Student: The target is an ASCH domain-containing protein: MRYEMGLYNKPFQSIQLGKKVYEVRLYDRKRQLIKQDDEIVFTNLTTAETMAVKVTEIKRYESFKAMYEQIDKKLFDCEELSIKEMLESTYGIYTKEQEKEWGTVAIGVEVIK

The starting design is a 73-residue minibinder: QASGLSFEEAAEFLEREKKAFDFFGSEEDIEYHFERRGLSEEFLRLMRRYMEAKNEREKRRIVREFRRLLRSQ

Computed backbone of the complex, before any changes:
């Protein structure tokens, strides 16, 4: 299956350069459809550039804290942030209620040439 | 409303929001998040500009615009 998603410039470029290997989301209904070997086409919301990636891995966690403690920060391109800072950024977007309801997922991605 | 945010408080708010957007960056999550928080479309457009600001002078200008937006609401 092929999915389409928009990304702002910084995370788009990070995936494009191979620095960000895992996309971080709630395991909501849309993400539950995504399987290993599916394709995602990202659109850069700033430049309109597109990039196709292959889903290499689906890793589910009960919480973002568990995810960030188990996956090397380099693979989110967040080496300069503490886990506390990553969680602060995360809960600026998602709520604890959403996390409890859906759980979380790290989606491994690799650029398709 | 009557007081609004200081320049420093507004700058800290926008920087915190930018860090979240730089980490997640998904249009769907950001729009969904702002809709649930009741943030205006004007704030979303301002935030997009802040994320793309080239230098500190431009950032400071956008912080001032943000403070003005808050006072007008």
């Amino acid at each position: 299956m092929r999915y389409e998603m928009g990304l702002y410039n910084k995370p788009f470029q990070s995936i494009q350069l191979g620095k960000k290997v895992y996309e971080v989301r709630l395991y909501d209904r849309k993400r539950q459809l995504i399987k290993q070997d599916d394709e995602i086409v990202f659109t850069n919301l700033t430049t309109a550039e597109t990039m196709a990636v292959k889903v290499t891995e689906i890793k589910r966690y009960e919480s973002f804290k568990a995810m960030y403690e188990q996956i090397d920060k380099k693979l989110f391109d967040c080496e300069e942030l503490s886990i506390k800072e990553m969680l602060e950024s995360t809960y600026g977007i998602y709520t604890k209620e959403q996390e409890k309801e859906w759980g979380t997922v790290a989606i491994g991605v690799e650029v398709i040439k | 409303q009557a007081s609004g945010l200081s320049f420093e408080e507004a700058a800290e708010f926008l920087e915190r929001e930018k860090k979240a957007f730089d980490f997640f960056g998904s249009e769907e999550d950001i729009e969904y998040h702002f809709e649930r928080r009741g943030l205006s479309e004007e704030f979303l457009r301002l935030m997009r500009r802040y994320m793309e600001a080239k230098n500190e002078r431009e950032k400071r200008r956008i912080v001032r615009e943000f403070r003005r937006l808050l006072r007008s609401q």

Where do they meet?

Tutor: The binder's first two helices and their connecting loop cover a largely hydrophobic surface that includes the target's Tyr8, Val24, Ile93 and Tyr94, while the third helix reaches its Tyr8 and Thr46. The target's Lys10, Arg25, Lys30 and Arg31 add positive charge. All the structures and outcomes we discuss are computed predictions, unverified by measurement.

Student: The binder's Asp22 forms a salt bridge with target Lys10, its Glu27 touches target Gly6 and Leu45, and its Met51 rests on target Tyr8. How is the favourability of binding affected by asparagine in place of Asp22, valine in place of Glu27 and glutamine in place of Met51?

Tutor: It is predicted to go down. No reliable pose emerges, so losing the salt bridge is only one possible cause.

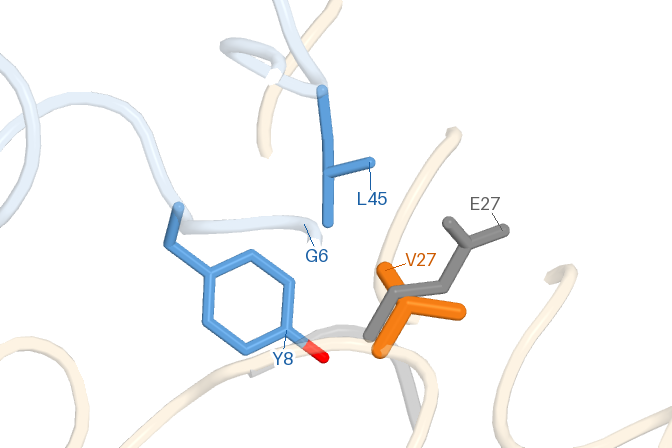
Valine in place of Glu27 near target Gly6, Tyr8 and Leu45, with the old side chain gray, the new one orange and target residues blue. Only one of the repeated predictions is pictured each time, with dashes for its possible hydrogen bonds; the text counts only contacts that most of the models share.

Student: Is valine in place of Glu27 worth pursuing alone, beside the same Gly6 and Leu45?

Tutor: Not for binding, which is predicted to stay about the same. The pose is uncertain, and the starting design remains the parent.

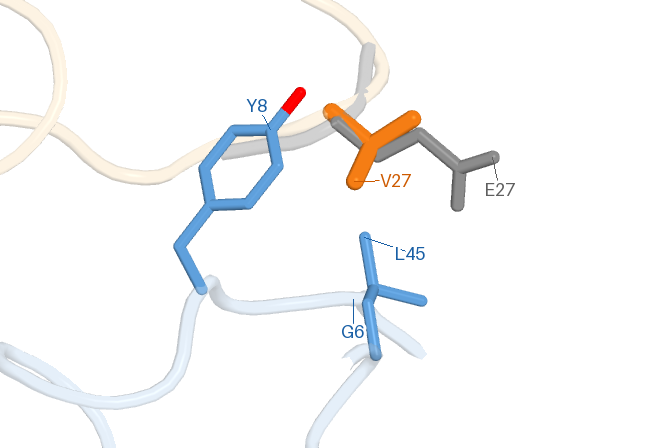
Valine in place of Glu27, with target Gly6, Tyr8 and Leu45.

Student: Binder Lys19 grazes target Ser89, Asp22 pairs with target Lys10, and Asp29 bonds to target Arg25 and Tyr94. So if I introduce arginine in place of Lys19, serine in place of Asp22 and asparagine in place of Asp29, does binding go down?

Tutor: Yes, predicted binding drops, with no dependable pose. Removing two negative charges facing positive residues could explain it, but the changes aren't separated.

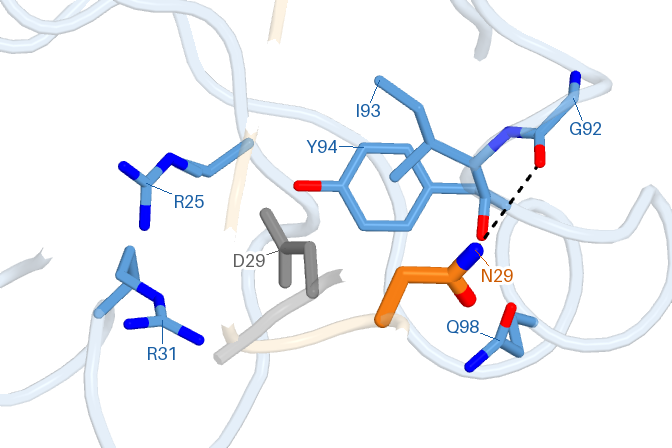
Asparagine in place of Asp29, with target Arg25, Arg31 and Tyr94.

Student: Binder Ile30 lies against target Tyr8. How does valine in place of Ile30 affect binding?

Tutor: It is expected to weaken. Valine is one carbon shorter and may cover the ring less well here, though the pose is too uncertain to tell.

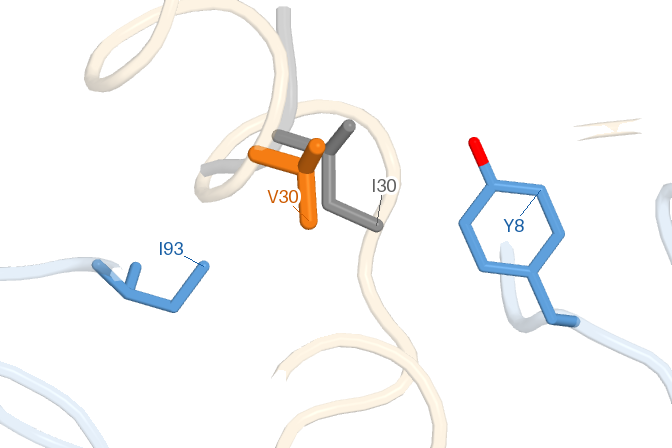
Valine in place of Ile30, with target Tyr8 and Ile93.

Student: Binder Phe21 leans on target Ile93. Is isoleucine in place of Phe21 worth pursuing together with valine in place of both Glu27 and Ile30?

Tutor: Yes, this mutant is predicted to bind far better and becomes the parent. Ile21, Val27 and Val30 all meet target Tyr8. Val27 keeps the backbone hydrogen bond to target Gly6 and nestles against that residue, Leu7 and Leu45, while binder Arg48 also reaches Leu45. Neither valine helps alone, so either Ile21 drives the gain or the three branched side chains fit around the ring best together.

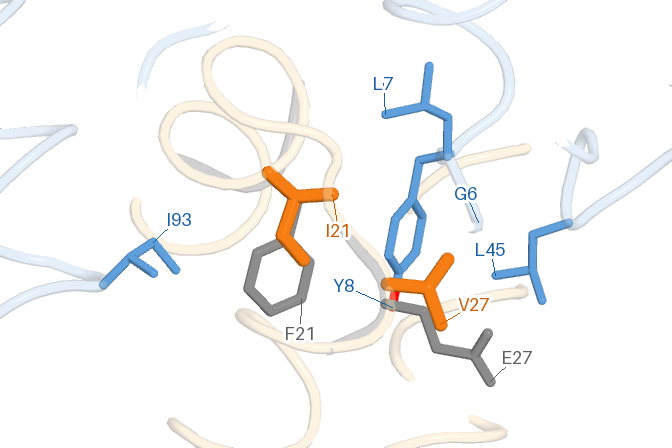
Valine in place of Glu27 and isoleucine in place of Phe21, with target Gly6, Leu7, Tyr8, Leu45 and Ile93.

Student: So if I introduce phenylalanine in place of Val30, which touches target Tyr8, does binding go down?

Tutor: Yes, predicted binding drops sharply. There is no trustworthy pose, but an aromatic ring is probably too bulky for this space.

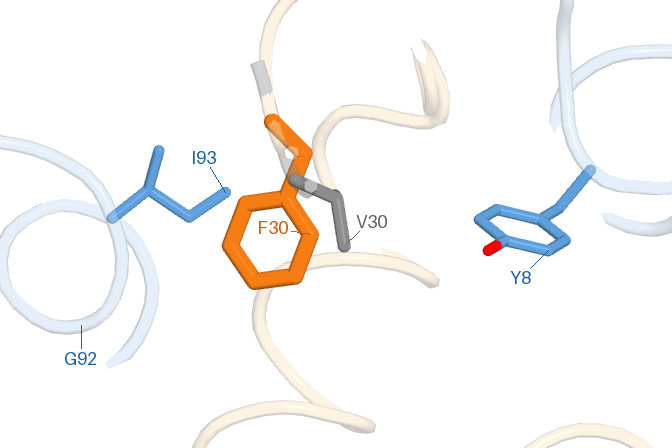
Phenylalanine in place of Val30, with target Tyr8, Gly92 and Ile93.

Student: Binder Glu52 touches and hydrogen-bonds to target Thr46. How is the favourability of binding affected by tyrosine in place of Glu52?

Tutor: It goes down a long way in the prediction. Tyrosine keeps both interactions with Thr46 and adds packing and a hydrogen bond to the backbone of target Asn9, so the contacts don't explain the loss.

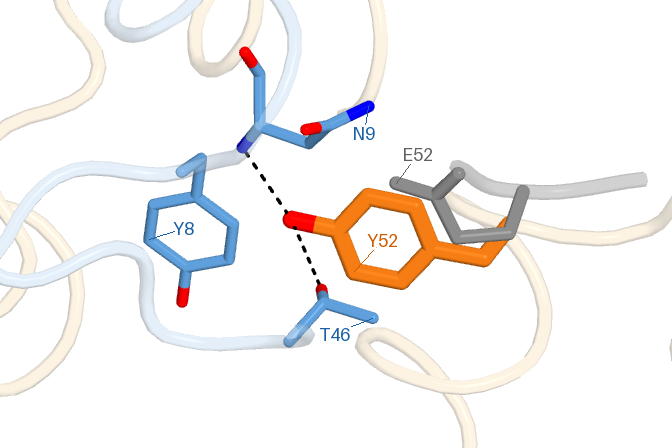
Tyrosine in place of Glu52, with target Tyr8, Asn9 and Thr46.

Student: Binder Val27 sits among target Gly6, Leu7, Tyr8 and Leu45. Is glutamine in place of Val27 worth pursuing?

Tutor: No, it is predicted to bind worse. The backbone bond survives, but contact with Leu7 and Tyr8 goes. A long polar side chain seems to fill this spot less well than valine, which branches close to the backbone.

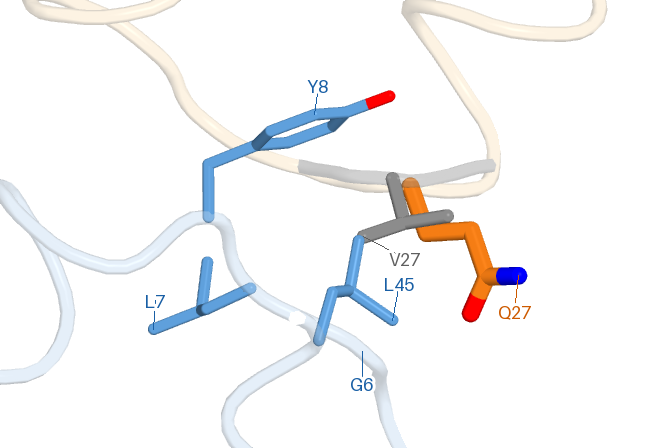
Glutamine in place of Val27, with target Gly6, Leu7, Tyr8 and Leu45.

Student: Binder His33 touches target Ile93 and hydrogen-bonds to the backbone there and at Gly92. So if I introduce alanine in place of His33, does binding go down?

Tutor: No, predicted binding goes up, and this becomes the parent. Alanine still touches Ile93, and binder Arg37 now bonds to the Gly92 backbone. The smaller residue may give the arginine room to take over.

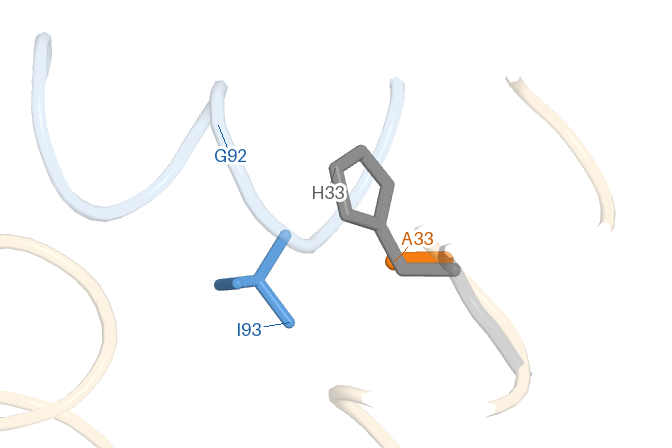
Alanine in place of His33, with target Gly92 and Ile93.

Student: Binder Lys19 skims target Ser89, Ile21 meets target Tyr8, and Glu28 pairs with target Lys30. What happens to binding with glutamate in place of Lys19, valine in place of Ile21 and tyrosine in place of Glu28?

Tutor: It is computed to fall steeply, leaving no reliable pose. Losing the charge that faces Lys30 is a plausible cause, though any of the three could contribute.

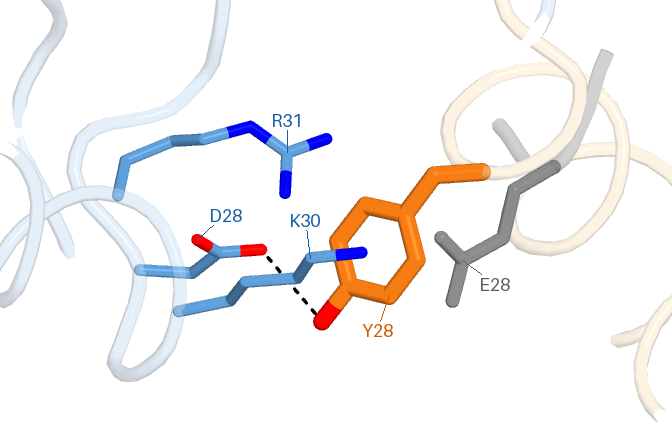
Tyrosine in place of Glu28, with target Asp28, Lys30 and Arg31.

Student: In the binder's loop, Ser26 only brushes target Gly6, Leu7, Tyr8, Arg25 and Arg31. Is threonine in place of Ser26 worth pursuing?

Tutor: No, it is expected to bind worse, despite closer contact with Arg25. The added methyl group may crowd a closely surrounded turn.

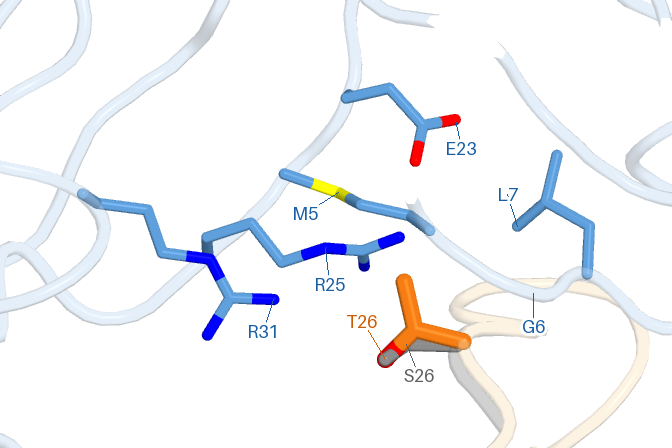
Threonine in place of Ser26, with target Gly6, Leu7, Arg25 and Arg31.

Student: Binder Phe24 lies against target Val24, Thr90, Ile93 and Tyr94, and Asp29 bonds to target Arg25, Arg31 and Tyr94. So if I introduce valine in place of Phe24, phenylalanine in place of Ser26 and isoleucine in place of Asp29, does binding go down?

Tutor: Yes, predicted binding drops greatly, and the mutant can't be placed with confidence. An underfilled pocket, a crowded loop and lost polar bonds are all candidates.

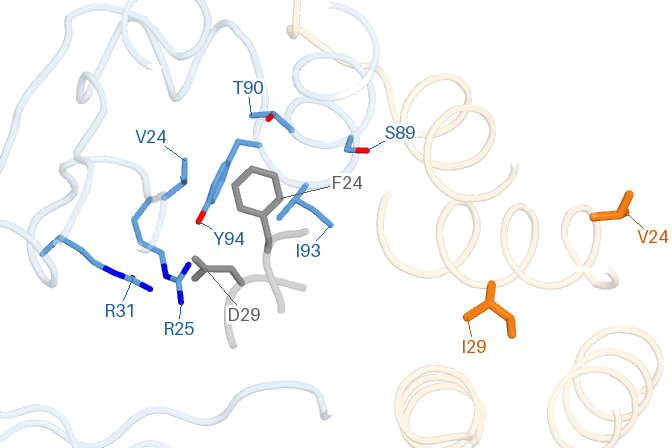
Valine in place of Phe24 and isoleucine in place of Asp29, laid onto the parent's pose, with target Val24, Arg25, Arg31 and Tyr94.

Student: How is binding affected by just alanine in place of Glu28, the partner of target Lys30?

Tutor: It is predicted to become far less favourable. The pose is unresolved, but alanine cannot form a salt bridge, which suggests that this charge pair matters.

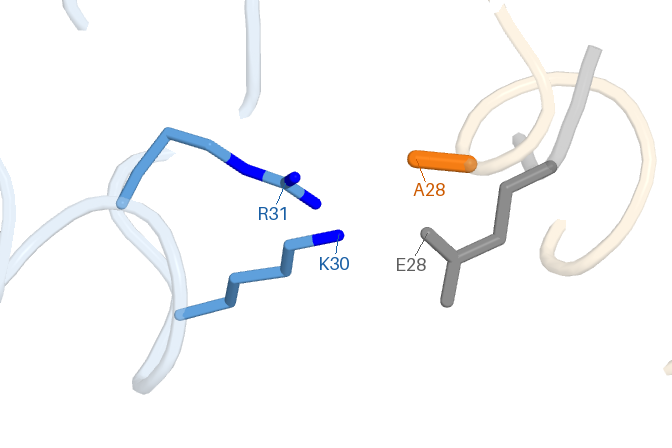
Alanine in place of Glu28, with target Lys30 and Arg31.

Student: Binder Arg37 bonds to the backbone of target Gly92. Is leucine in place of Arg37 worth pursuing?

Tutor: No, modelled binding is far worse, with no clear pose. Leucine's side chain can't donate a hydrogen bond, and with His33 gone, that backbone probably lacks a partner.

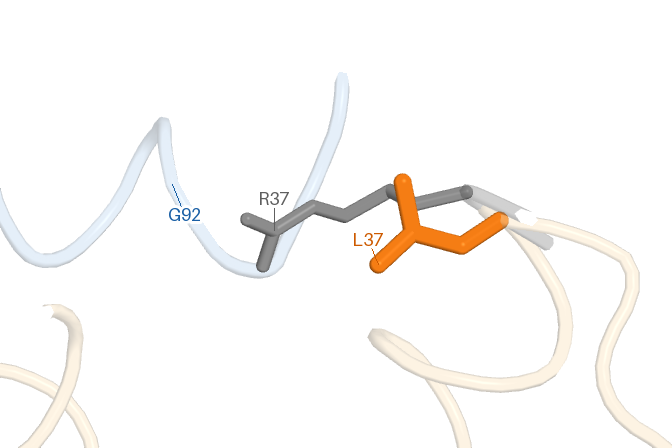
Leucine in place of Arg37, with target Gly92.

Student: So if I introduce alanine in place of Lys19, which hardly reaches target Ser89, does binding go down?

Tutor: Yes, it is predicted to drop heavily. Alanine still grazes Ser89, binder Asp22 gains a salt bridge to target Lys10, and binder Met51 leaves target Tyr8. These shifts don't clearly explain so large a loss.

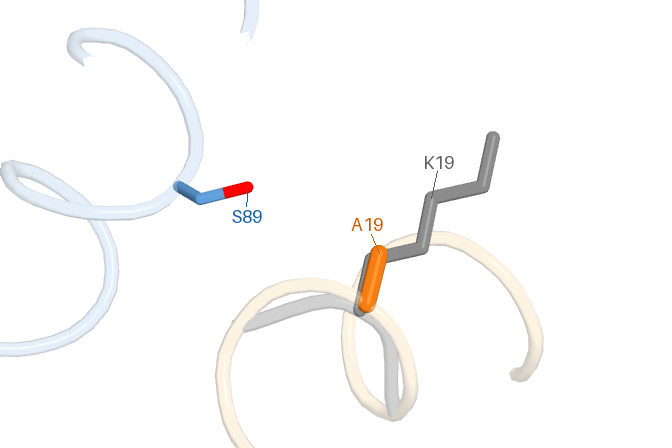
Alanine in place of Lys19, with target Ser89.

Student: How is the favourability of binding affected by leucine in place of Val27, against target Gly6, Leu7, Tyr8 and Leu45?

Tutor: It goes far down in the prediction. Like glutamine, leucine loses Leu7 and Tyr8, and binder Arg48 also loses Leu45. Being hydrophobic is apparently not enough without valine's compact shape.

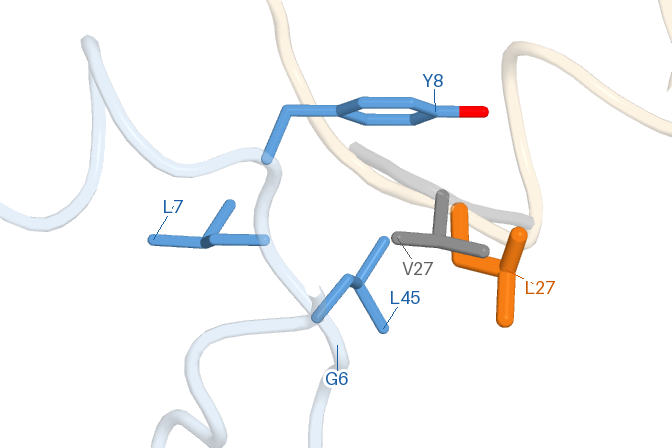
Leucine in place of Val27, with target Gly6, Leu7, Tyr8 and Leu45.

Student: Is leucine in place of Phe24 worth pursuing, where the ring meets target Val24, Thr90, Ile93 and Tyr94?

Tutor: Yes, it is predicted to bind better, and the change is kept. Leucine holds all those contacts except Ile93. Binder Phe23 picks up target Phe76, while Asp29 loses its salt bridges to target Arg25 and Arg31. The smaller side chain may let neighbouring Phe23 settle better.

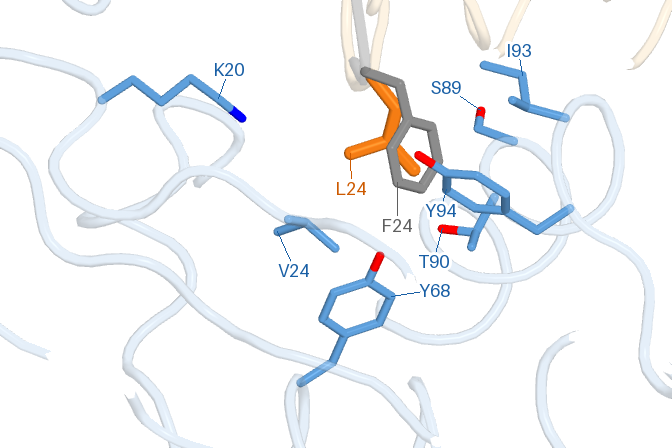
Leucine in place of Phe24, with target Val24, Thr90, Ile93 and Tyr94.

Student: Which design comes out best overall?

Tutor: That mutant, predicted to bind far better than the start: QASGLSFEEAAEFLEREKKAIDFLGSVEDVEYAFERRGLSEEFLRLMRRYMEAKNEREKRRIVREFRRLLRSQ

It carries Ile21, Leu24, Val27, Val30 and Ala33.

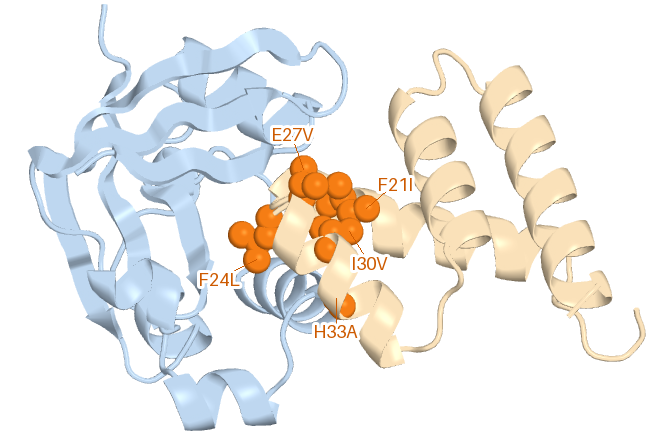
The final complex, with the target pale blue, the binder pale orange and side chains that differ from the start as orange spheres.

Student: So what does this target want from a binder?

Tutor: The predictions favour compact, branched hydrophobic residues around target Tyr8, with Ile21, Val27 and Val30 taken as a set, and backbone hydrogen bonds from binder Gly25 and Val27 to target Tyr8 and Gly6. They favour leucine at binder position 24, beside a Phe23 that lies against target Tyr68, Phe76, Cys78 and Met86. Among polar contacts, they favour Glu28 facing target Lys30, and Arg37 reaching the target's Gly92 backbone, with a small residue at 33.

They also favour keeping the binder's Lys19, Ser26 and Glu52, for less obvious reasons. They argue against longer side chains at 27, an aromatic ring at 30, added bulk at 26, and nonpolar replacements at 28 or 37.